Some protein surfaces offer a binder one dominant feature to grip. This one offers a patchwork: basic side chains, an acidic one and several amides lie close to exposed aromatic and aliphatic groups. A binder has to answer each charge with its opposite, satisfy the polar groups and still cover the greasy spots, all from one small surface.

The target is a D-alanyl-D-alanine carboxypeptidase from Thiotrichales, a member of an enzyme family that trims bacterial cell-wall peptides. The binder is a minibinder of 83 residues. Every structure and every binding outcome below was computed; none was measured.

Target sequence: MVKRPIYREASAQELVNAGKDFFDRDLYLEKQTHQAWLKLKEQASKDEVNLHIVSGFRSYDYQQNIINRKLANGQSIEQIFKVNALVGESEHHTGCAIDFTTGDEQEVLTENFENTQAFKWLTGNAYKFGFVMSFPRDNIYGFIYEPWHWCFKK

Starting binder sequence: QRRRELRIEVRLGGGTRVIDVEVDLKELDDGPDRALTFVFSVRRDDREYHILIDIYALKGGRLLVIVTVFSKKSVKRTAFTVN

Predicted structure:
Amino acid sequence: MVKRPIYREASAQELVNAGKDFFDRDLYLEKQTHQAWLKLKEQASKDEVNLHIVSGFRSYDYQQNIINRKLANGQSIEQIFKVNALVGESEHHTGCAIDFTTGDEQEVLTENFENTQAFKWLTGNAYKFGFVMSFPRDNIYGFIYEPWHWCFKK
Amino acid sequence: QRRRELRIEVRLGGGTRVIDVEVDLKELDDGPDRALTFVFSVRRDDREYHILIDIYALKGGRLLVIVTVFSKKSVKRTAFTVN
């Protein structure tokens, strides 16, 4: 297994407010990523594919709070590492990573997303907008398969 | 009501375990992630499972439940909603 890279946290100047995420929380994205998302969403809609964002930018403090809450609730460090990035190890720190959903709650943040028309559409079209799936099956980082997680590459 | 009881069925190997949780809706809505997490350890058929239950508030008073089951050999996640 390869050690995961450490991602720089985007500054406030690099980010824009992109509205609300799927859980009705404030959503921020890196500026170019936001523009790419708008174009991708528009084309997906024309192809009758509805896409929403579960998660975008995560600060270092936000990620630490997630880890701390899981520790406080009894999950071991080993288990947390299997399903969560450590602080600094999340592609979401850049503001360029997006977790997608169709709005169907059965697939949110699970492998069921790969069975959606949205996933099929992303596989064939996301690269046209600069988005790449970061964690395919058997990825070199040892993360679980994340078909919902795509990252904008400039 | 401020509190909700949820009955969550979790598949462990070939069997099913029912886990009951109480959700404090104010704590859910006021928390920084608008989410609650519960952790359980369950032993079944000489295997130990660790179960993470994440609960998110959805529009219209519904809840999204994401269950992660850890065993020696695998991690499995499922998601469903309750009203």
């Amino acid at each position: 297994m390869v050690k995961r890279p450490i991602y720089r946290e985007a500054s406030a100047q690099e980010l824009v407010n992109a509205g609300k995420d799927f859980f009705d929380r404030d959503l921020y994205l890196e500026k170019q990523t936001h523009q790419a998302w708008l174009k991708l969403k528009e084309q997906a809609s024309k192809d009758e594919v509805n896409l929403h964002i579960v998660s975008g930018f995560r600060s270092y403090d936000y990620q630490q709070n997630i880890i701390n809450r899981k520790l406080a609730n009894g999950q071991s460090i080993e288990q947390i590492f299997k399903v969560n990035a450590l602080v600094g190890e999340s592609e979401h720190h850049t503001g360029c990573a997006i977790d997608f959903t169709t709005g169907d709650e059965q697939e949110v943040l699970t492998e069921n997303f790969e069975n959606t028309q949205a996933f099929k559409w992303l596989t064939g079209n996301a690269y046209k907008f600069g988005f790449v799936m970061s964690f395919p099956r058997d990825n070199i980082y040892g993360f679980i398969y994340e078909p919902w997680h795509w990252c904008f590459k400039k | 009501q401020r509190r909700r009881e949820l009955r969550i069925e979790v598949r462990l190997g070939g069997g099913t375990r029912v886990i009951d949780v109480e959700v404090d809706l104010k704590e859910l809505d006021d928390g920084p992630d608008r989410a609650l997490t519960f952790v359980f350890s369950v032993r079944r058929d000489d295997r130990e499972y660790h179960i993470l239950i994440d609960i998110y508030a959805l529009k219209g008073g519904r809840l999204l439940v994401i269950v992660t089951v850890f065993s020696k050999k695998s991690v499995k996640r499922t998601a469903f909603t309750v009203n």

In the starting model, the binder's D33 and D54 formed salt bridges with the target's R69 and K70, and its R62 formed one with the target's E105. Binder residues Y56, L58 and L64 lay against the target's F23, and I66 covered L109. The R77 side chain hydrogen-bonded to the backbone of L109, and F70 rested on Q79 and V83. This was the first baseline. In each round, substitutions were made on the baseline of the moment and the result compared with it.

## Round 1: R62H and R77I

The R62H, R77I variant looked, in the prediction, like a far worse binder than the baseline, which stayed in place. Both positions are on the binder's outer strands. R62 had paired with the target's E105, while R77 had hydrogen-bonded to the backbone of L109 and lain against T110. Neither replacement could be placed reliably in the model. Isoleucine has no polar group to replace arginine's hydrogen bond, which may have contributed, but the two substitutions cannot be separated.

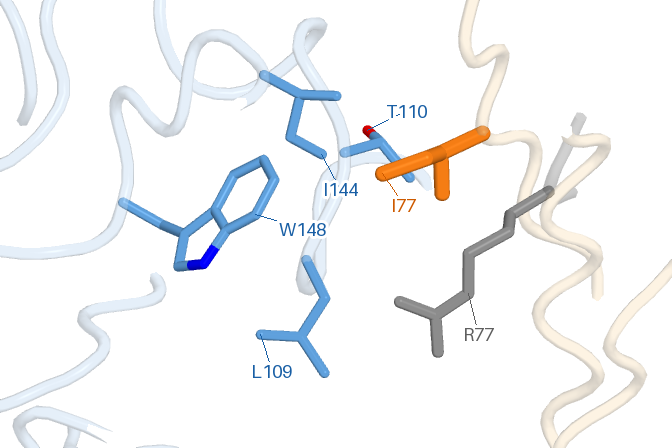
Close-up of R77I near the target's L109, T110, I144 and W148, with the old side chain gray, the new one orange and the target's residues blue. Dashes in these pictures mark polar contacts in a single prediction; only those that persist from model to model count as bonds in the text.

## Round 2: L58T

What was modeled here was L58T, in strand 4, and it appeared to impair binding to the target. The baseline was kept. L58 had covered the target's F23 and E105; T58 made only slight contact with E105 and none with F23. Threonine is smaller and more polar than leucine, so it probably offered the aromatic ring of F23 too little greasy surface.

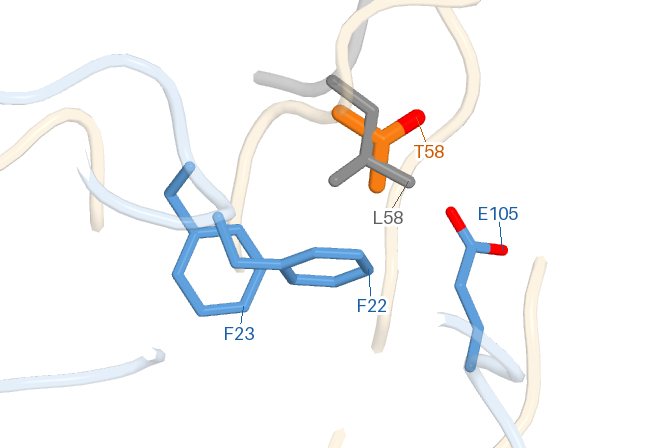
Close-up of L58T with the target's F22, F23 and E105.

## Round 3: F70Y

F70Y, in strand 5, appeared to improve predicted binding to the target, and it was carried forward into the baseline. F70 had rested on the target's Q79 and V83. Y70 kept both contacts, also touched Q75 and formed a hydrogen bond with it. Tyrosine keeps the aromatic ring and adds a hydroxyl, which likely suits a patch where amides sit beside a valine.

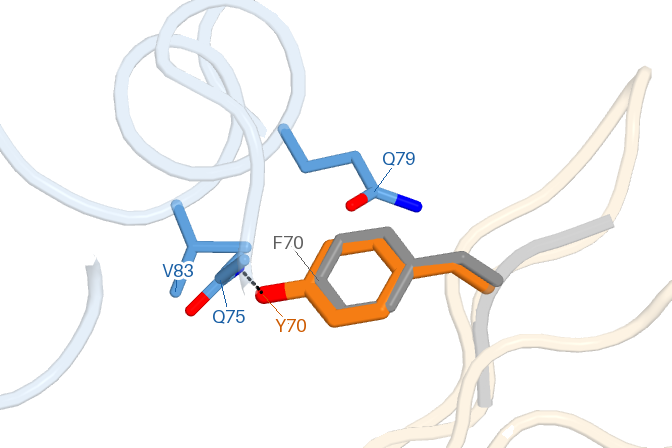
Close-up of F70Y with the target's Q75, Q79 and V83.

## Round 4: R62M and Y70Q

As a result of R62M and Y70Q, predicted affinity toward the target was lost, and the baseline did not change. M62 held no stable contact, so the salt bridge to the target's E105 was gone. Q70 only grazed K82 and V83, giving up the hydrogen bond to Q75. Binder residue R77 gained contact with T110. Glutamine is polar but lacks an aromatic ring, which may have mattered at position 70; how much each substitution cost remains unknown.

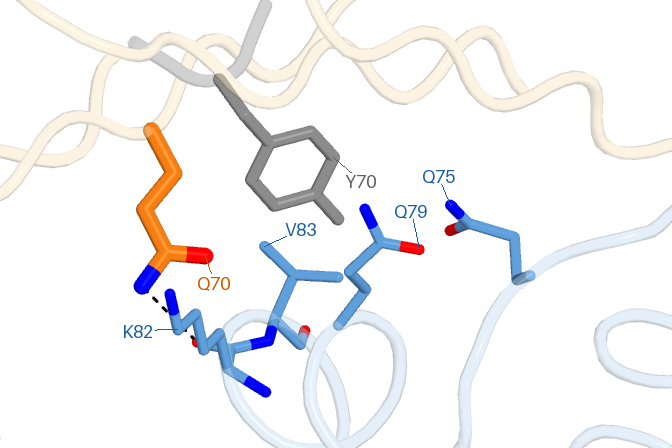
Close-up of Y70Q with the target's Q75, Q79, K82 and V83.

## Round 5: V39M

The V39M variant looked like neither a better nor a worse binder than the baseline by prediction, so the substitution was not kept. Position 39 is in strand 3. V39 had touched the target's N73, whereas M39 reached Q75 and V83. Both side chains are uncharged and nonpolar, so one set of modest contacts may simply have replaced another.

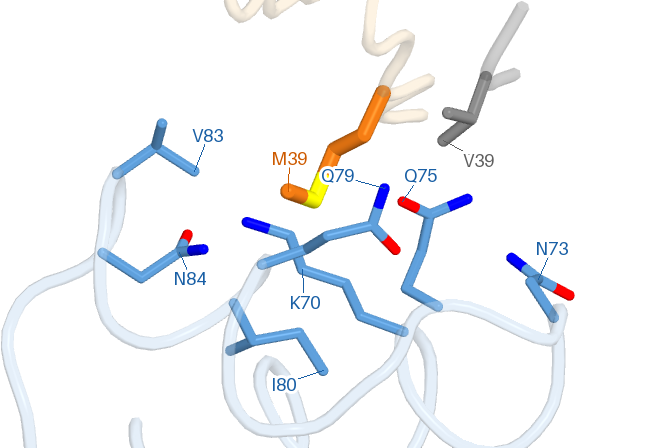
Close-up of V39M with the target's K70, N73, Q75, Q79, I80, V83 and N84.

## Round 6: D33L and R77Q

What was modeled in this round was D33L with R77Q, and the pair appeared to impair binding to the target. The baseline stood. D33, in a loop, had formed a salt bridge with the target's R69 and touched Y62. L33 still touched Y62, added I66 and made a backbone hydrogen bond to R25, but leucine has no charge to offer R69. Q77 kept contact with T110 but lost the hydrogen bond to the backbone of L109. The loss cannot be divided between the two.

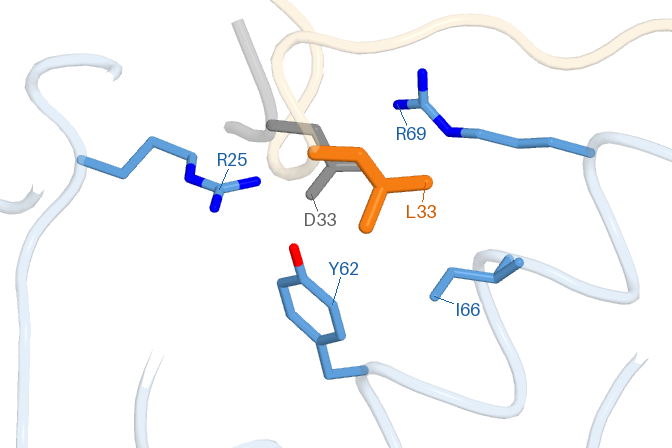
Close-up of D33L with the target's R25, Y62, I66 and R69.

## Round 7: L64K

L64K, in strand 5, appeared to impair predicted binding to the target severely, and the baseline was retained. L64 had covered the target's F23, E105 and V108. The model gave no dependable placement for K64. Lysine's charge could in principle attract E105, but it is probably costly to bury against F23 and V108.

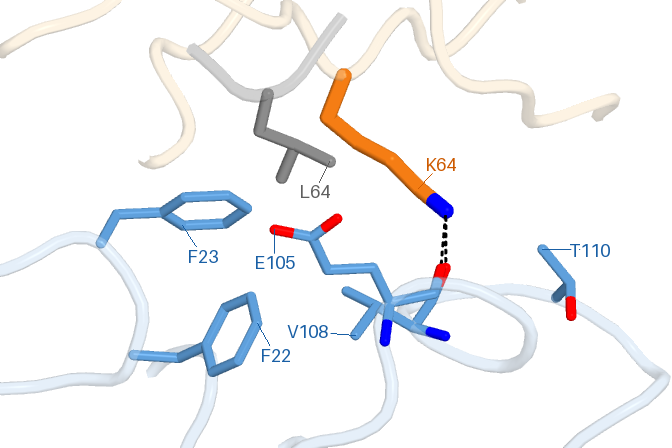
Close-up of L64K with the target's F22, F23, E105, V108 and T110.

## Round 8: T37D and L52S

As a result of T37D and L52S, predicted affinity toward the target was gained, and both substitutions joined the baseline. T37, in strand 3, had hydrogen-bonded to the target's R69 and, through its backbone, to N73. D37 formed salt bridges with both R69 and K70. In strand 4, L52 had covered K70 and Q75, while S52 touched V83 instead. The new negative charge facing two basic residues is a plausible reason for the gain, though L52S was not tested alone.

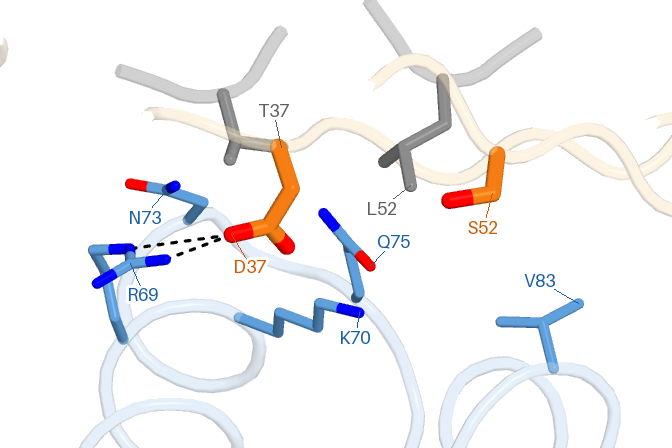
Close-up of T37D and L52S with the target's R69, K70, N73, Q75 and V83.

## Round 9: F40V and R77L

The F40V, R77L variant looked like a worse binder than the baseline in the prediction, and neither substitution was kept. At position 40, in strand 3, both side chains only brushed the target's Q79. L77 still touched T110 but lost the contact with L109 and the hydrogen bond to its backbone. Elsewhere, binder residue L64 let go of E105, while S41 gained Q79 and Y56 gained L109. Leucine's lack of a polar group may explain part of the loss, but the pair was tested together.

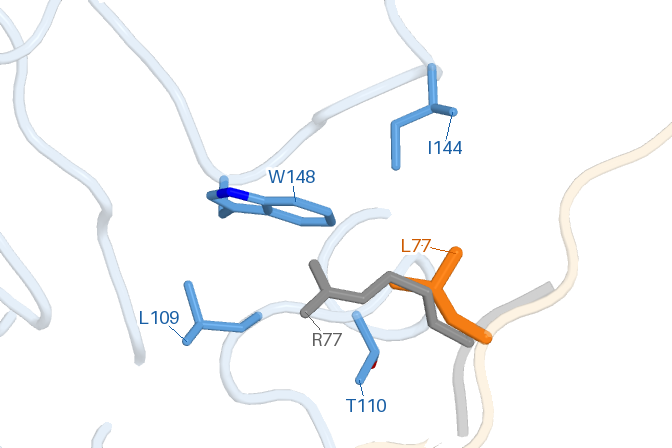
Close-up of R77L with the target's L109, T110, I144 and W148.

## Round 10: I66A and R77L

What was modeled next was I66A with R77L, and it appeared to impair binding to the target badly. The baseline remained. I66, in strand 5, had covered the target's L109; A66 held no stable contact. L77 again kept T110 and lost L109. Alanine is probably too small to cover the leucine, but this pair does not show what I66A would do alone.

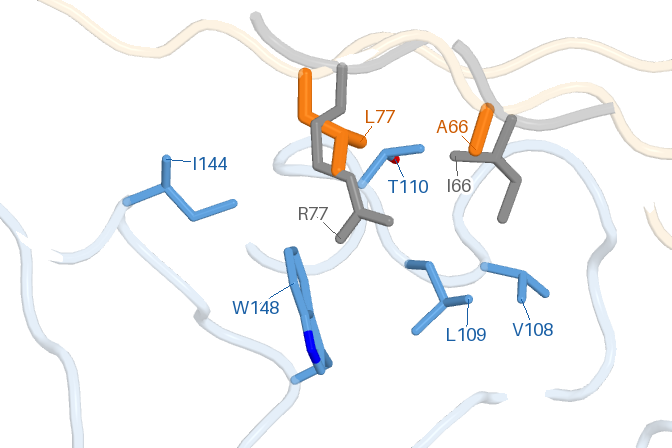
Close-up of I66A and R77L with the target's V108, L109, T110, I144 and W148.

## Round 11: R77P and A79M

R77P with A79M appeared to impair predicted binding to the target, so the baseline carried on unchanged. Both residues are in strand 6. P77 held no lasting contact, ending the hydrogen bond to the backbone of L109. M79, by contrast, made firmer contact than A79 had, reaching the target's E105, Q106, E107 and T110. Binder residue Y56 gained L109 and L64 lost E105. Proline cannot supply arginine's polar side chain, and the larger methionine evidently did not make up the difference.

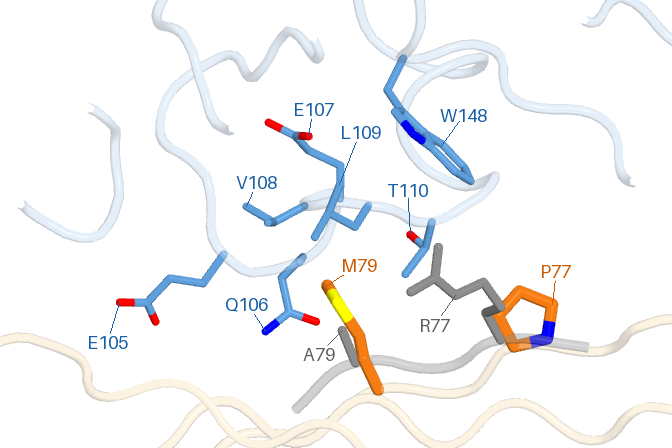
Close-up of R77P and A79M with the target's E105, Q106, E107, V108, L109, T110 and W148.

## Round 12: V39A

As a result of V39A, predicted affinity toward the target was neither gained nor lost, and the baseline kept its valine. V39 had touched the target's Q75, Q79 and V83, while A39 only skimmed Q75. The contacts alone would suggest a loss; they do not explain why none was predicted.

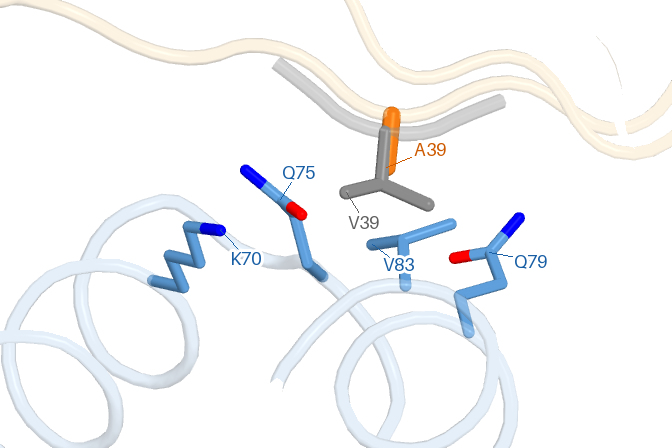
Close-up of V39A with the target's K70, Q75, Q79 and V83.

## Round 13: G31Q and H50K

The G31Q, H50K variant looked like a far better binder than the baseline by prediction, and both substitutions were carried forward. G31, in a loop, had made no stable contact; Q31 hydrogen-bonded to the target's R69. In strand 4, H50 had lain against K82, while K50 lay against Q79. Binder residue P32 also gained contact with Y62, and D37 gained contact with N73 and a hydrogen bond to Q75. Glutamine's polar side chain, where glycine had none, may have helped, but the pair's large gain cannot be assigned to either substitution.

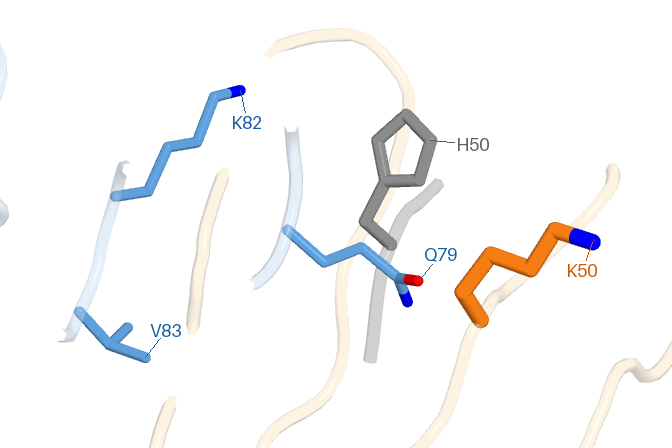
Close-up of H50K with the target's Q79, K82 and V83.

## Round 14: E9P and V39A

What was modeled here was E9P with V39A, and it appeared to leave binding to the target unaffected. The baseline was not altered. Position 9, in strand 1, had no stable target contact before or after. A39 touched the target's G74 and Q75, just as V39 had. Binder residue D37 exchanged its N73 contact and Q75 hydrogen bond for a salt bridge with K70. With the contacts at 39 preserved, the small change in side-chain size probably mattered little.

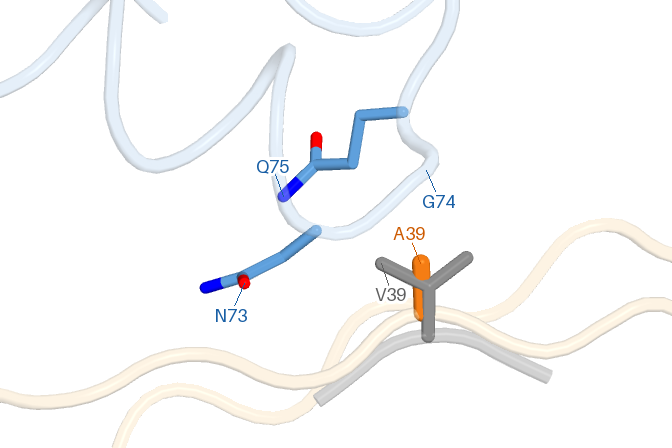
Close-up of V39A with the target's N73, G74 and Q75.

## Round 15: R77L

R77L, this time alone, appeared to impair predicted binding to the target severely, and the baseline held. L77 kept its contact with the target's T110 but lost L109 and the hydrogen bond to its backbone. New contacts from the binder's Y70 and V75 to K82 did not compensate. Leucine can fill space but cannot form arginine's side-chain hydrogen bond, which is the likeliest reason for the loss.

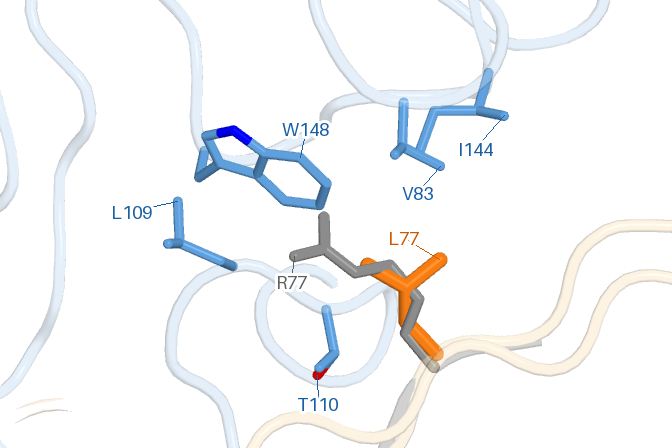
Close-up of R77L with the target's V83, L109, T110, I144 and W148.

## Round 16: P32E and R77L

As a result of P32E and R77L, much of the predicted affinity toward the target was lost, and the baseline stayed put. In the loop, E32 kept proline's contact with the target's Y62 and added a hydrogen bond to N65. L77 made only faint contact with V83, L109, T110 and I144, without the hydrogen bond to L109. Losing arginine's polar group again offers a likely reason, though this pair alone cannot apportion the damage.

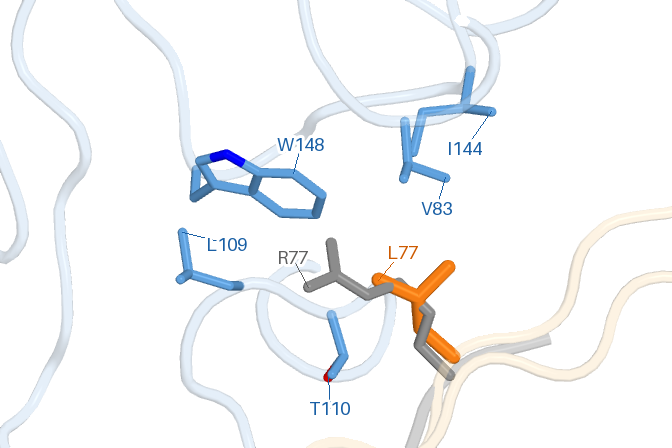
Close-up of R77L, modeled together with P32E, and the target's V83, L109, T110, I144 and W148.

## Round 17: D33S

The D33S variant looked like a far worse binder than the baseline in the prediction, so D33 stayed. S33 kept the backbone hydrogen bond to the target's R25 and the contact with Y62, but lost I66 and the salt bridge with R69. Elsewhere, binder residue A35 lost its backbone hydrogen bond to R69, and K59 lost D24. Serine is polar but uncharged, so it probably could not replace aspartate opposite an arginine.

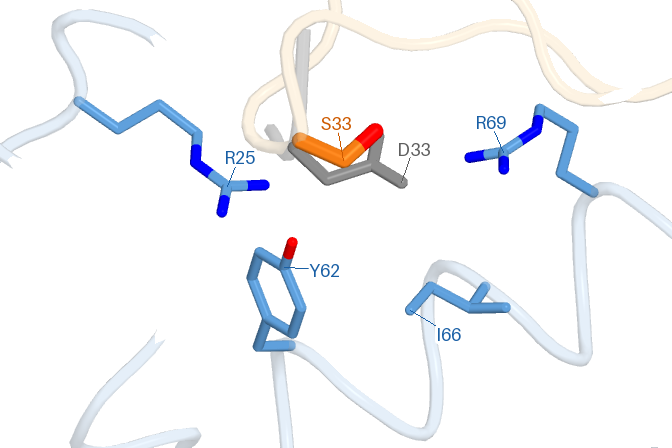
Close-up of D33S with the target's R25, Y62, I66 and R69.

## Round 18: D20N and P32E

What was modeled in this round was D20N with P32E, and it appeared to leave binding to the target unaffected. Neither substitution was adopted. Position 20, in strand 2, had no stable target contact either way. E32 again touched the target's Y62 and hydrogen-bonded to N65, while binder residue D37 lost its hydrogen bond to Q75. One polar contact gained and another lost may roughly have cancelled.

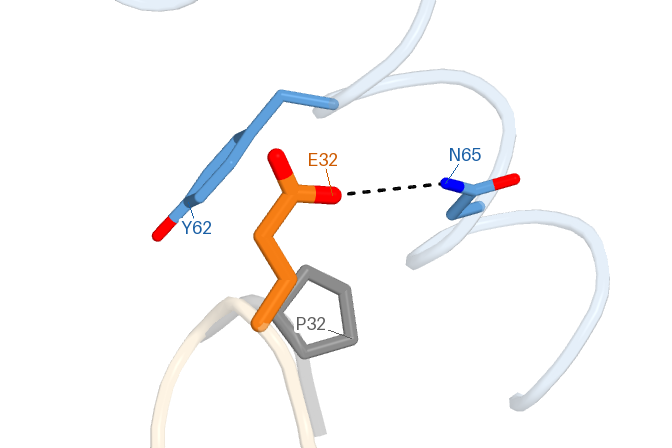
Close-up of P32E with the target's Y62 and N65.

## Round 19: D37K

D37K appeared to impair predicted binding to the target severely, and the baseline kept its aspartate. D37 had formed a salt bridge with the target's R69, hydrogen bonds with N73 and Q75, and contacts with K70. K37 touched only I66 and K70. Around it, binder residue P32 traded Y62 for N65, D33 lost I66 and V39 lost G74. Putting a positive charge beside R69 and K70 probably caused repulsion where there had been attraction.

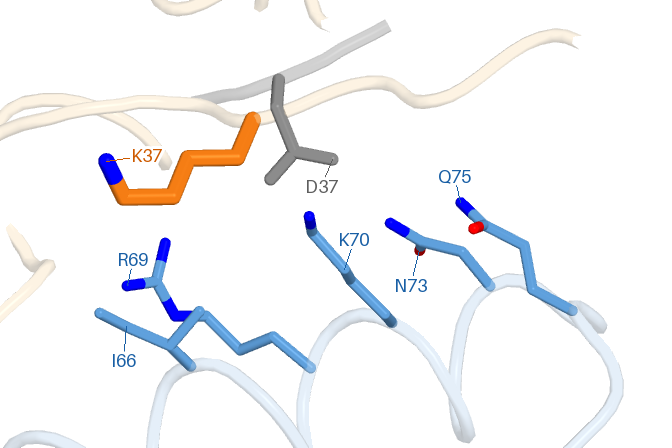
Close-up of D37K with the target's I66, R69, K70, N73 and Q75.

## The final design

The best design was the baseline reached in round 13, which carries F70Y, T37D, L52S, G31Q and H50K. It was predicted to bind far better than the starting design, and its interface was modeled with confidence. Whether it binds in reality is unknown.

Final binder sequence: QRRRELRIEVRLGGGTRVIDVEVDLKELDDQPDRALDFVFSVRRDDREYKISIDIYALKGGRLLVIVTVYSKKSVKRTAFTVN

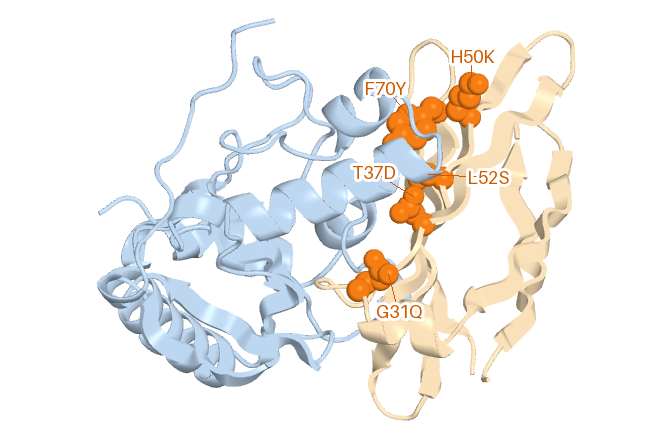
The whole final complex, with the target pale blue, the binder pale orange and the side chains that differ from the start shown as orange spheres.

## What this target wants from a binder

The predictions favor acids opposite the target's basic cluster. Position 33 should stay aspartate to pair with R69: serine alone was far worse, and leucine was worse in a pair. Aspartate also suits position 37, near R69 and K70. It arrived with L52S, so its own share of that gain is uncertain, but reversing its charge was sharply unfavorable.

At the other end, position 77 calls for arginine, whose side chain hydrogen-bonds to the backbone of L109. Every replacement tried there came with a predicted loss, and leucine did so even alone. R62 opposite E105 looks worth keeping, but it was only ever changed alongside another residue.

Between these charges, the predictions favor greasy side chains at 58 and 64, where leucines cover F23; threonine and lysine, respectively, did worse. Isoleucine at 66 probably does similar work on L109, though its only test was in a pair. Position 70 favors tyrosine, which combines a ring with a polar group near Q75, Q79 and V83.

Some positions look forgiving. Valine, methionine and alanine were predicted to be about equal at 39, and glutamate at 32 made no clear difference when paired with D20N. Glutamine at 31 and lysine at 50 are worth keeping together, since their benefit was never separated.

What to avoid, then, is positive charge beside R69 and K70 or against F23, loss of the acid at 33, and a side chain at 77 that cannot keep arginine's hydrogen bond.